A binder for this site on Protein C10 from Lygus hesperus faced a mixed chemical problem: helices carrying charged and polar side chains among aliphatic ones, beside a largely nonpolar loop. The binder was a nanobody, numbered here sequentially along its chain, as is the target. All structures and binding effects were computed, not measured, and may be mistaken.

Target: MMSDPSIFTPETARAALNAILEALEQEDNAVKINEAKVGAGNDMLKVMQYVFPLIVQVEMDVIKKFGFTDTREGIIQFTQLIVSLEKEDDIVADLHSQVRGYYLPPVTISNDMGL

Starting nanobody: DVQLVESGGGVVQPGGSLRLSCVASGYTFGIRSMGWYRQAPGKEREKVAHILFLGNTEYADSAKGRFTISRDESKNTVYLQMNSLRPEDTAAYYCRAINSKEGKAYWGQGTLVTVSS

In silico complex, binder last:
């Protein structure tokens, strides 16, 4: 029942976003994502082609457990609800920015590169 | 269950620099981001800088180009290097951490920064 905002609370949103982050950090996923990021470098076309699908698949697998379809439409619906809840809940906002960080080109710890 | 301790605040002249530190202790395993907020007298608390688990950084427009957030994971410490300080940077600066496993935010007690002639 993804169209009813009263069912998808900030508490549930925090849990779903944490589950996505935990899934992204699992060894198999983390290795694949990191390898794709290294291969793509700062080339946004390569990032969109090789990195984005890996992350999207992880998100789709997780949101299915929270009642969303594991489809492009399901990701869109999930993201729209999260964006709405960010206005009310800054923890949701922070966790969502963590997930968005995976879509960025490999910083390779950009702070470390300045050393 | 998480404690955040800030240090490094003080009084500095315009154009000066300060380095703030925030040490996290306790149950730090679930911490995915740490950052700095500030609150000037009579204003709402605002985000200054944020560092995510993977090292990505975010800055408020007012901080870009002057402030640098960095992290030493071995010490559970985040830093805010503040350069070219202006009187409008005068505020209480607060460290914040998000523990994603708990779905909770933690705050430090704050450290005062005063920029005046």
């Amino acid at each position: 029942m993804m169209s009813d905002p009263s069912i998808f609370t900030p508490e549930t949103a925090r849990a779903a976003l944490n589950a996505i982050l935990e899934a992204l950090e699992q060894e198999d996923n983390a290795v694949k994502i990191n390898e794709a990021k290294v291969g793509a470098g700062n080339d946004m076309l390569k990032v969109m082609q090789y990195v984005f699908p890996l992350i999207v698949q992880v998100e789709m697998d997780v949101i299915k457990k929270f009642g969303f379809t594991d489809t492009r439409e399901g990701i869109i619906q999930f993201t729209q609800l999260i964006v709405s809840l960010e206005k009310e809940d800054d923890i949701v906002a922070d966790l969502h920015s963590q997930v968005r960080g995976y879509y960025l080109p490999p910083v390779t710890i950009s702070n470390d590169m300045g050393l | 269950d998480v404690q955040l301790v800030e240090s490094g605040g003080g009084v500095v002249q315009p154009g000066g620099s300060l380095r703030l530190s925030c040490v996290a202790s306790g149950y730090t395993f679930g911490i995915r981001s740490m950052g700095w907020y500030r609150q000037a007298p009579g204003k709402e608390r605002e985000k200054v800088a944020h560092i995510l688990f993977l090292g990505n950084t975010e800055y408020a427009d007012s901080a870009k180009g002057r402030f640098t957030i960095s992290r030493d994971e071995s010490k559970n410490t985040v830093y805010l290097q503040m350069n070219s300080l202006r009187p409008e940077d005068t505020a209480a600066y607060y460290c914040r951490a998000i523990n994603s496993k708990e779905g909770k935010a933690y705050w430090g007690q704050g450290t005062l920064v005063t920029v005046s002639s």

Each round made replacements in the parent, the best design so far. Round 1 was N56F+K104R. In CDR2, N56 grazed target G101, L104 and V107; in CDR3, K104 grazed target I91. Predicted affinity decreased relative to the parent. The variant could not be placed reliably, and neither replacement could be singled out.

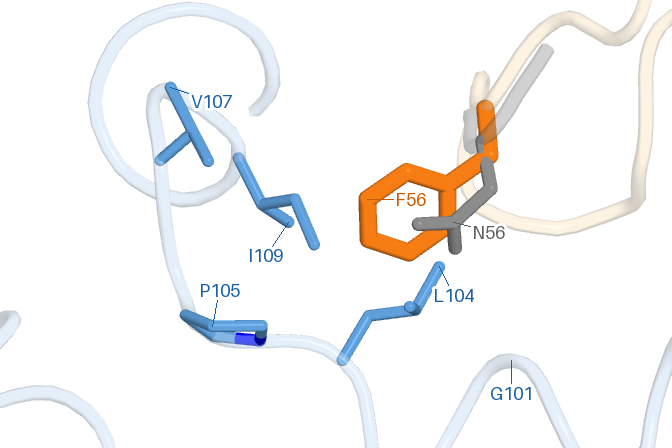
N56F near target G101, L104 and V107, with the old side chain gray, the new one orange and target residues blue. These views use one predicted model apiece and draw its polar contacts as dashes; the text goes by what most predictions agree on, which may be fewer bonds.

Round 2 tried N56F+I98L+A105G. N56 skimmed the same patch, while in CDR3 I98 lay against target I91 and D94, and A105 against I91. The set likely made a looser binder. Its placement was uncertain, leaving no contacts to explain the loss.

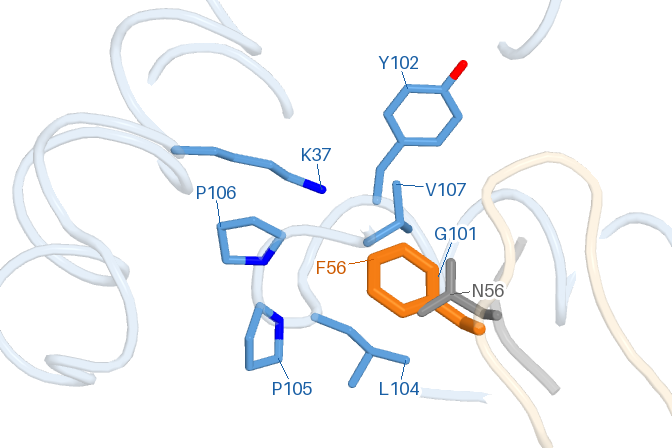
N56F beside target G101, L104, P105 and V107.

Round 3 combined L52Y+F53E+K101R. In CDR2, L52 rested on target Q98, and F53 met E25 while its backbone hydrogen-bonded to Q98. In CDR3, K101 formed a salt bridge with target E22. The modeled complex suggested tighter binding, and this became the parent. In a shifted pose, Y52 covered target D94 and S97, while E53 only brushed Q98. R101 hydrogen-bonded to target N18, lay along L21 and paired with E25, taking over the latter two partners from binder R32. Binder S100 gained a hydrogen bond to target D94. Arginine's reach plausibly helped, but the replacements shared the credit.

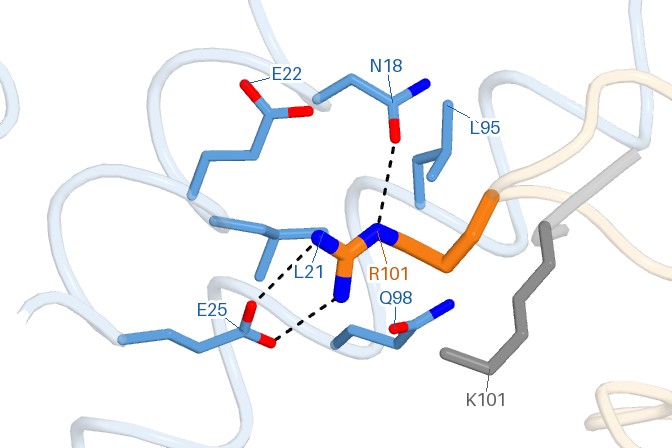
K101R among target N18, L21, E22 and E25, with the old binder laid onto the new pose.

Round 4 tested A105F, where alanine sat against target I91. It produced much looser predicted binding than the parent. No dependable pose emerged; perhaps the ring was too large for the space.

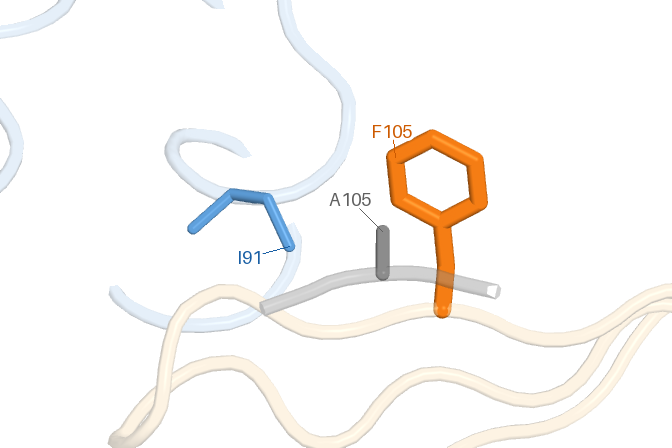
A105F next to target I91.

Round 5 was R32Q+S33G+I98T. In CDR1, R32 leaned on target Q98 and S33 hydrogen-bonded to D94; binder I98 contacted target D90, I91 and D94. Predicted affinity fell. Q32 kept its contact, but G33 scarcely reached target D94. T98 and binder H50 gained hydrogen bonds to that aspartate, while binder S100 lost its own. The new bonds apparently did not make up for the serines' lost ones and the smaller nonpolar surface at 98.

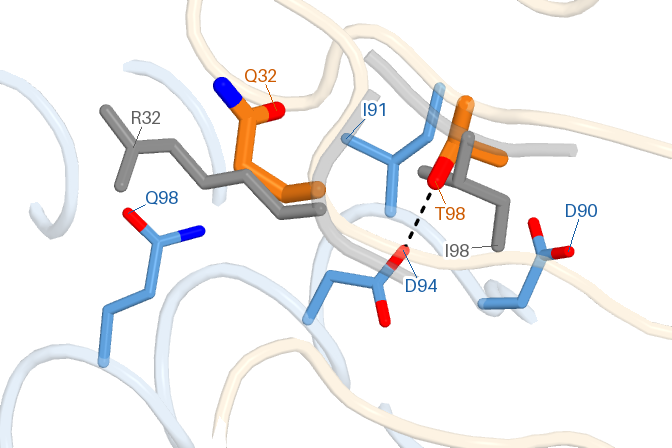
I98T and R32Q with target D90, I91, D94 and Q98.

Round 6 introduced S33Y+Y52S+G55S. S33 bonded to target D94, Y52 covered D94 and S97, and G55 in CDR2 had no steady partner. Engagement was predicted to be severely impaired. No trustworthy complex formed, possibly because both the small hydrogen-bond donor and the ring beside target D94 had changed.

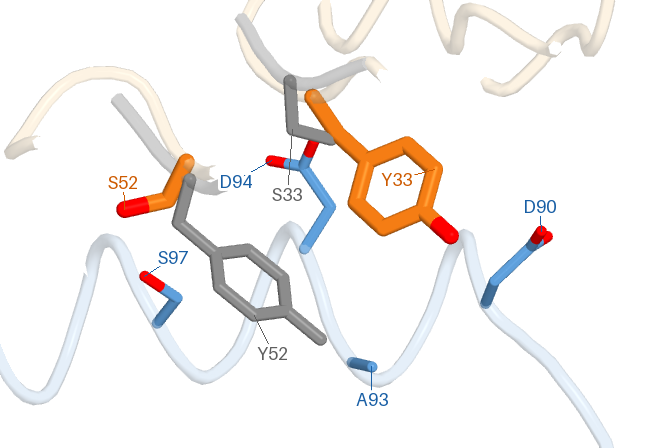
S33Y and Y52S near target D90, A93, D94 and S97, with the variant laid onto the parent's pose.

Round 7 paired S100G+R101P in CDR3. S100 hydrogen-bonded to target D94 and Q98 and nestled against I91 and L95; R101 engaged target N18, L21 and E25. Computed affinity decreased. The pose moved, both new residues made only glancing contacts, and the framework's Y37 lost its hydrogen bond to target D90. Binder R32 picked up R101's partners, but apparently could not offset the removal of both polar side chains.

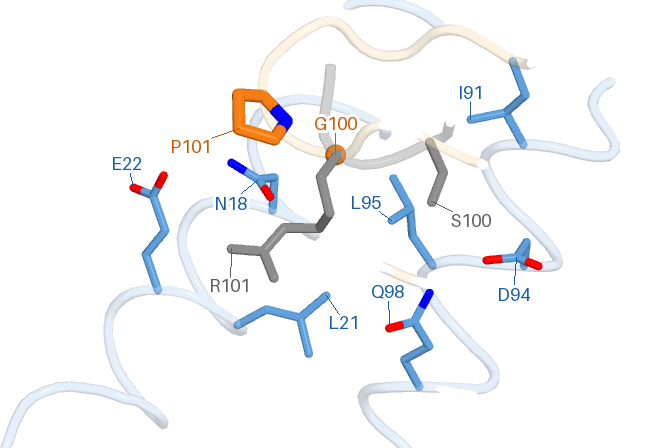
S100G and R101P facing target N18, L21, D94, L95 and Q98.

Round 8 made S33L+Y52L+A105K. S33 bonded to target D94, Y52 lay over D94 and S97, and A105 met I91. The result was likely a looser binder. In a displaced pose both leucines abutted target D94, and K105 hardly touched I91. Target D90 traded binder Y37 and R96 for K47 and H50. Leucines cannot hydrogen-bond to a carboxylate, which may have contributed.

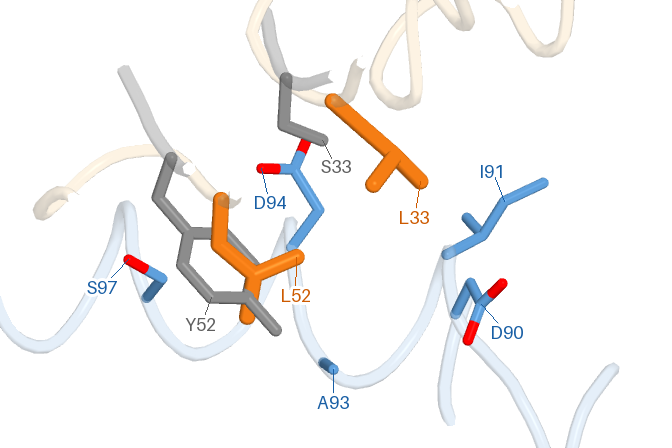
Y52L and S33L against target D90, A93, D94 and S97.

Round 9 tried Y52S+R96H. Y52 covered target D94 and S97, and R96 in CDR3 formed a salt bridge with D90. Modeling suggested far looser binding, with no settled pose. Serine lacks the ring's surface, and a shorter, mostly neutral histidine would probably weaken the ion pair; either could have mattered.

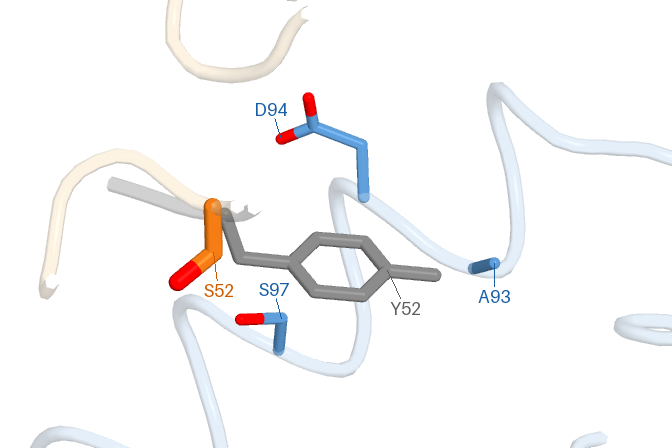
Y52S near target A93, D94 and S97, with the variant laid onto the parent's pose.

Round 10 tested I98L alone, where isoleucine contacted target D90, I91 and D94. It produced tighter predicted binding and was carried forward. L98 lay against target D90 and D94, with no new partner to explain the gain. Moving the branch away from the backbone may have eased the fit. I98L was therefore not inherently harmful, despite round 2.

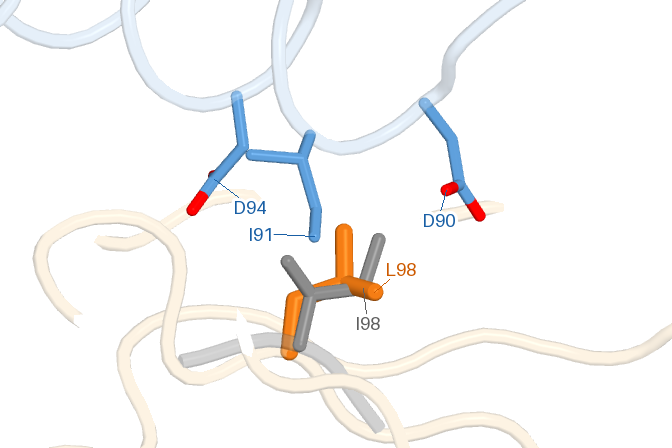
I98L beside target D90, I91 and D94.

Round 11 combined L54A+N56F in CDR2. L54 grazed target G101 and L104, and N56 grazed S97. Predicted affinity rose, giving a new parent. The pose shifted, and F56 settled against target S97, R100, G101, L104 and V107, while A54 stayed peripheral. Binder L98 gained target I91, and binder R101 moved its hydrogen bond from target N18 to Q98. The ring plausibly buried nonpolar surface where helix meets loop. Since N56F had appeared in losing sets earlier, any benefit may have depended on A54, the altered parent or the absence of its former companions.

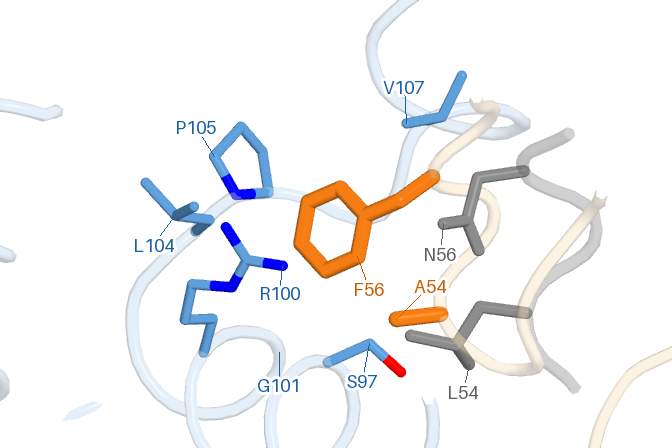
N56F and L54A by target S97, R100, G101, L104 and V107.

Round 12 was R96G+L98S+R101Y. R96 paired with target D90, L98 contacted D90, I91 and D94, and R101 engaged L21, E25 and Q98. Engagement was expected to be greatly impaired. No credible pose remained, consistent with removing both salt bridges and a nonpolar contact together.

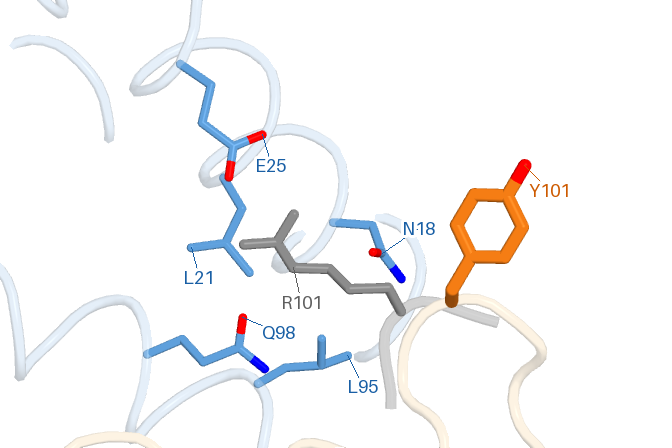
R101Y near target L21, E25 and Q98, with the variant laid onto the parent's pose.

Round 13 isolated K104R, whose lysine just brushed target I91. Predicted affinity decreased sharply. R104 brushed the same residue, and binder R101 lost its hydrogen bond to target Q98, which hardly explained so large an effect. K104R may thus have contributed to the loss in round 1.

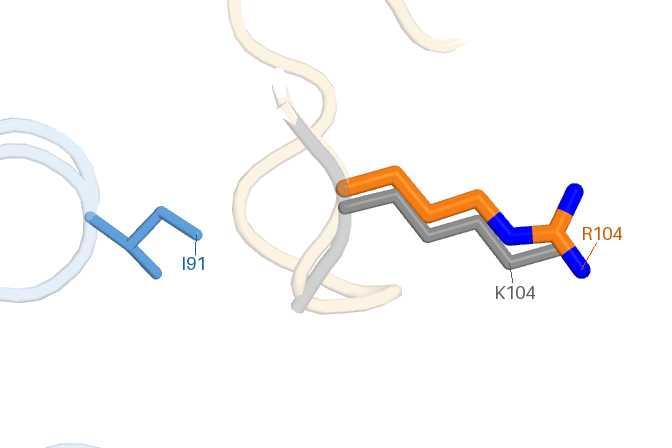
K104R next to target I91.

Round 14 tested G55W, at a glycine without steady target contact. It likely made the binder looser. W55 reached target P106 and V107, while binder R101 exchanged its bond to target Q98 for one to N18. The added contacts did not explain the decline; CDR2 may have needed glycine's backbone freedom.

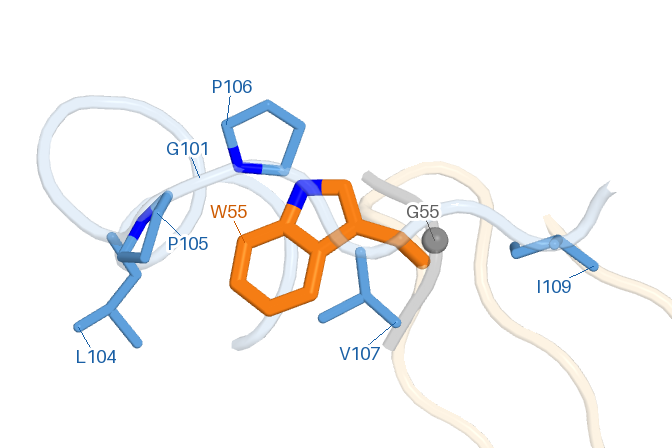
G55W beside target L104, P106 and V107.

Round 15 introduced R32L+S100M+G103D. R32 rested on target Q98, S100 bonded to D94 and Q98, and G103 in CDR3 skimmed R14 and I91. The model suggested greatly loosened binding and offered no reliable placement. Methionine could not supply serine's hydrogen bonds, one possible cause among several.

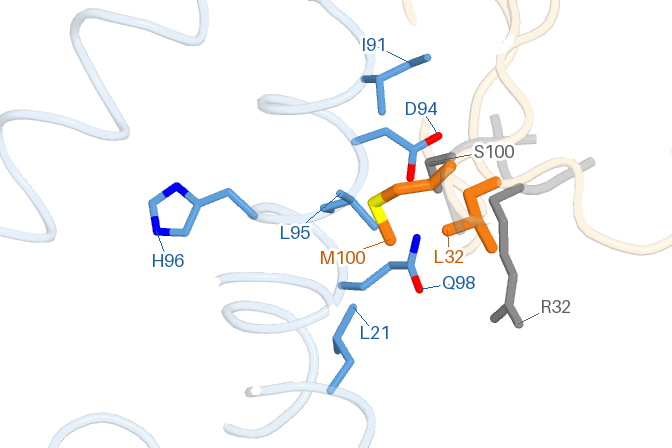
S100M and R32L near target D94, L95 and Q98, with the variant laid onto the parent's pose.

Round 16 paired S33Y+G103D. S33 hydrogen-bonded to target D94, and G103 lay at the edge of R14 and I91. The pair produced much looser predicted binding. D103 formed a salt bridge with target R14, but Y33 merely pressed against D94. Binder F56 lost target S97 and G101, and binder S100 lost its bond to target Q98. The new ion pair apparently could not offset disruption at the center.

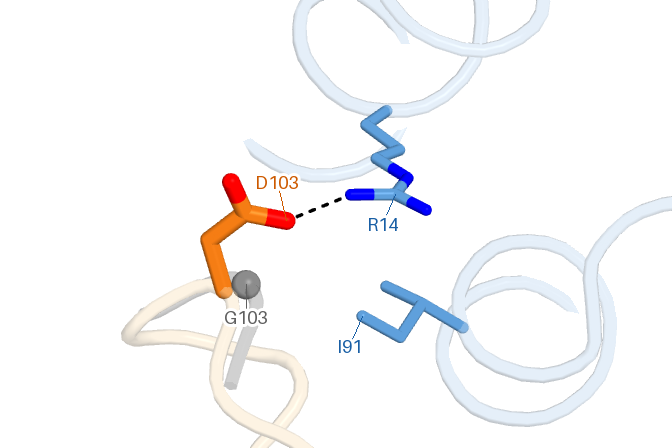
G103D with target R14 and I91.

Round 17 made R32N+Y52A+R101M. R32 met target Q98, Y52 covered A93, D94 and S97, and R101 engaged L21, E25 and Q98. Predicted affinity fell steeply, and the pose was unresolved. Losing the ring and the charge facing target E25 were plausible, inseparable causes.

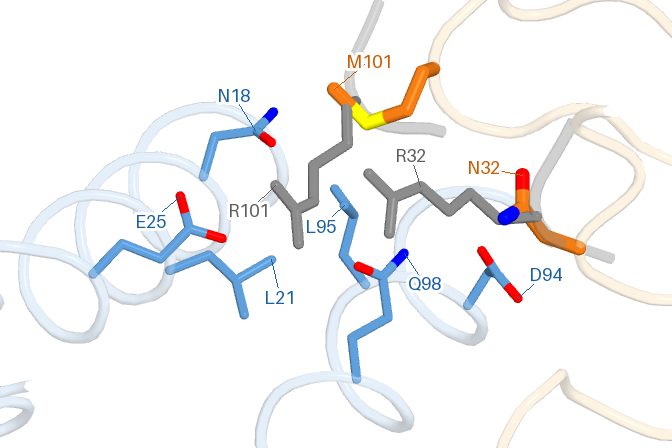
R101M and R32N near target L21, E25 and Q98.

The best design came from round 11 and carried L52Y+F53E+L54A+N56F+I98L+K101R. It had a confidently modeled interface and was predicted to bind far better than the start.

Best nanobody: DVQLVESGGGVVQPGGSLRLSCVASGYTFGIRSMGWYRQAPGKEREKVAHIYEAGFTEYADSAKGRFTISRDESKNTVYLQMNSLRPEDTAAYYCRALNSREGKAYWGQGTLVTVSS

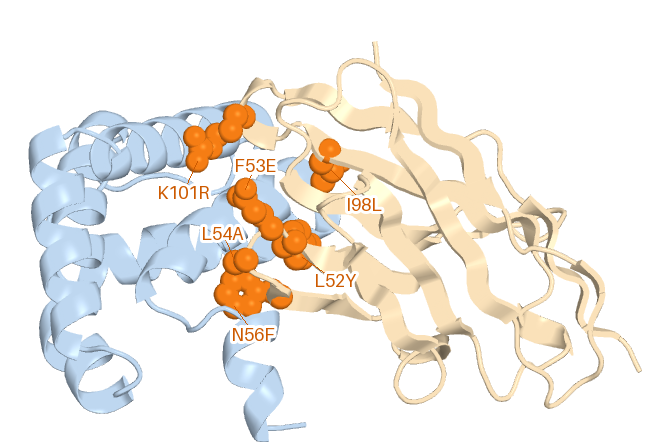
The whole final complex, target pale blue and binder pale orange, with side chains that differ from the start as orange spheres.

The predictions favored a binder that met the target's acids with hydrogen-bond donors: R96 and Y37 at target D90, small serines at 33 and 100 around D94, and R101 reaching E25 and Q98 across L21. They favored nonpolar surface alongside, with binder L98 over target D90, I91 and D94, Y52 over A93, D94 and S97, and F56 against the patch from S97 to V107. Most of these preferences rested on grouped replacements, with only I98L an isolated gain.

They disfavored bulk at binder positions 55 and 105, arginine at 104, and sets that replaced either serine, shrank Y52 or removed R96 or R101. New contacts at the rim, with target R14 or P106, were not enough to improve predicted binding.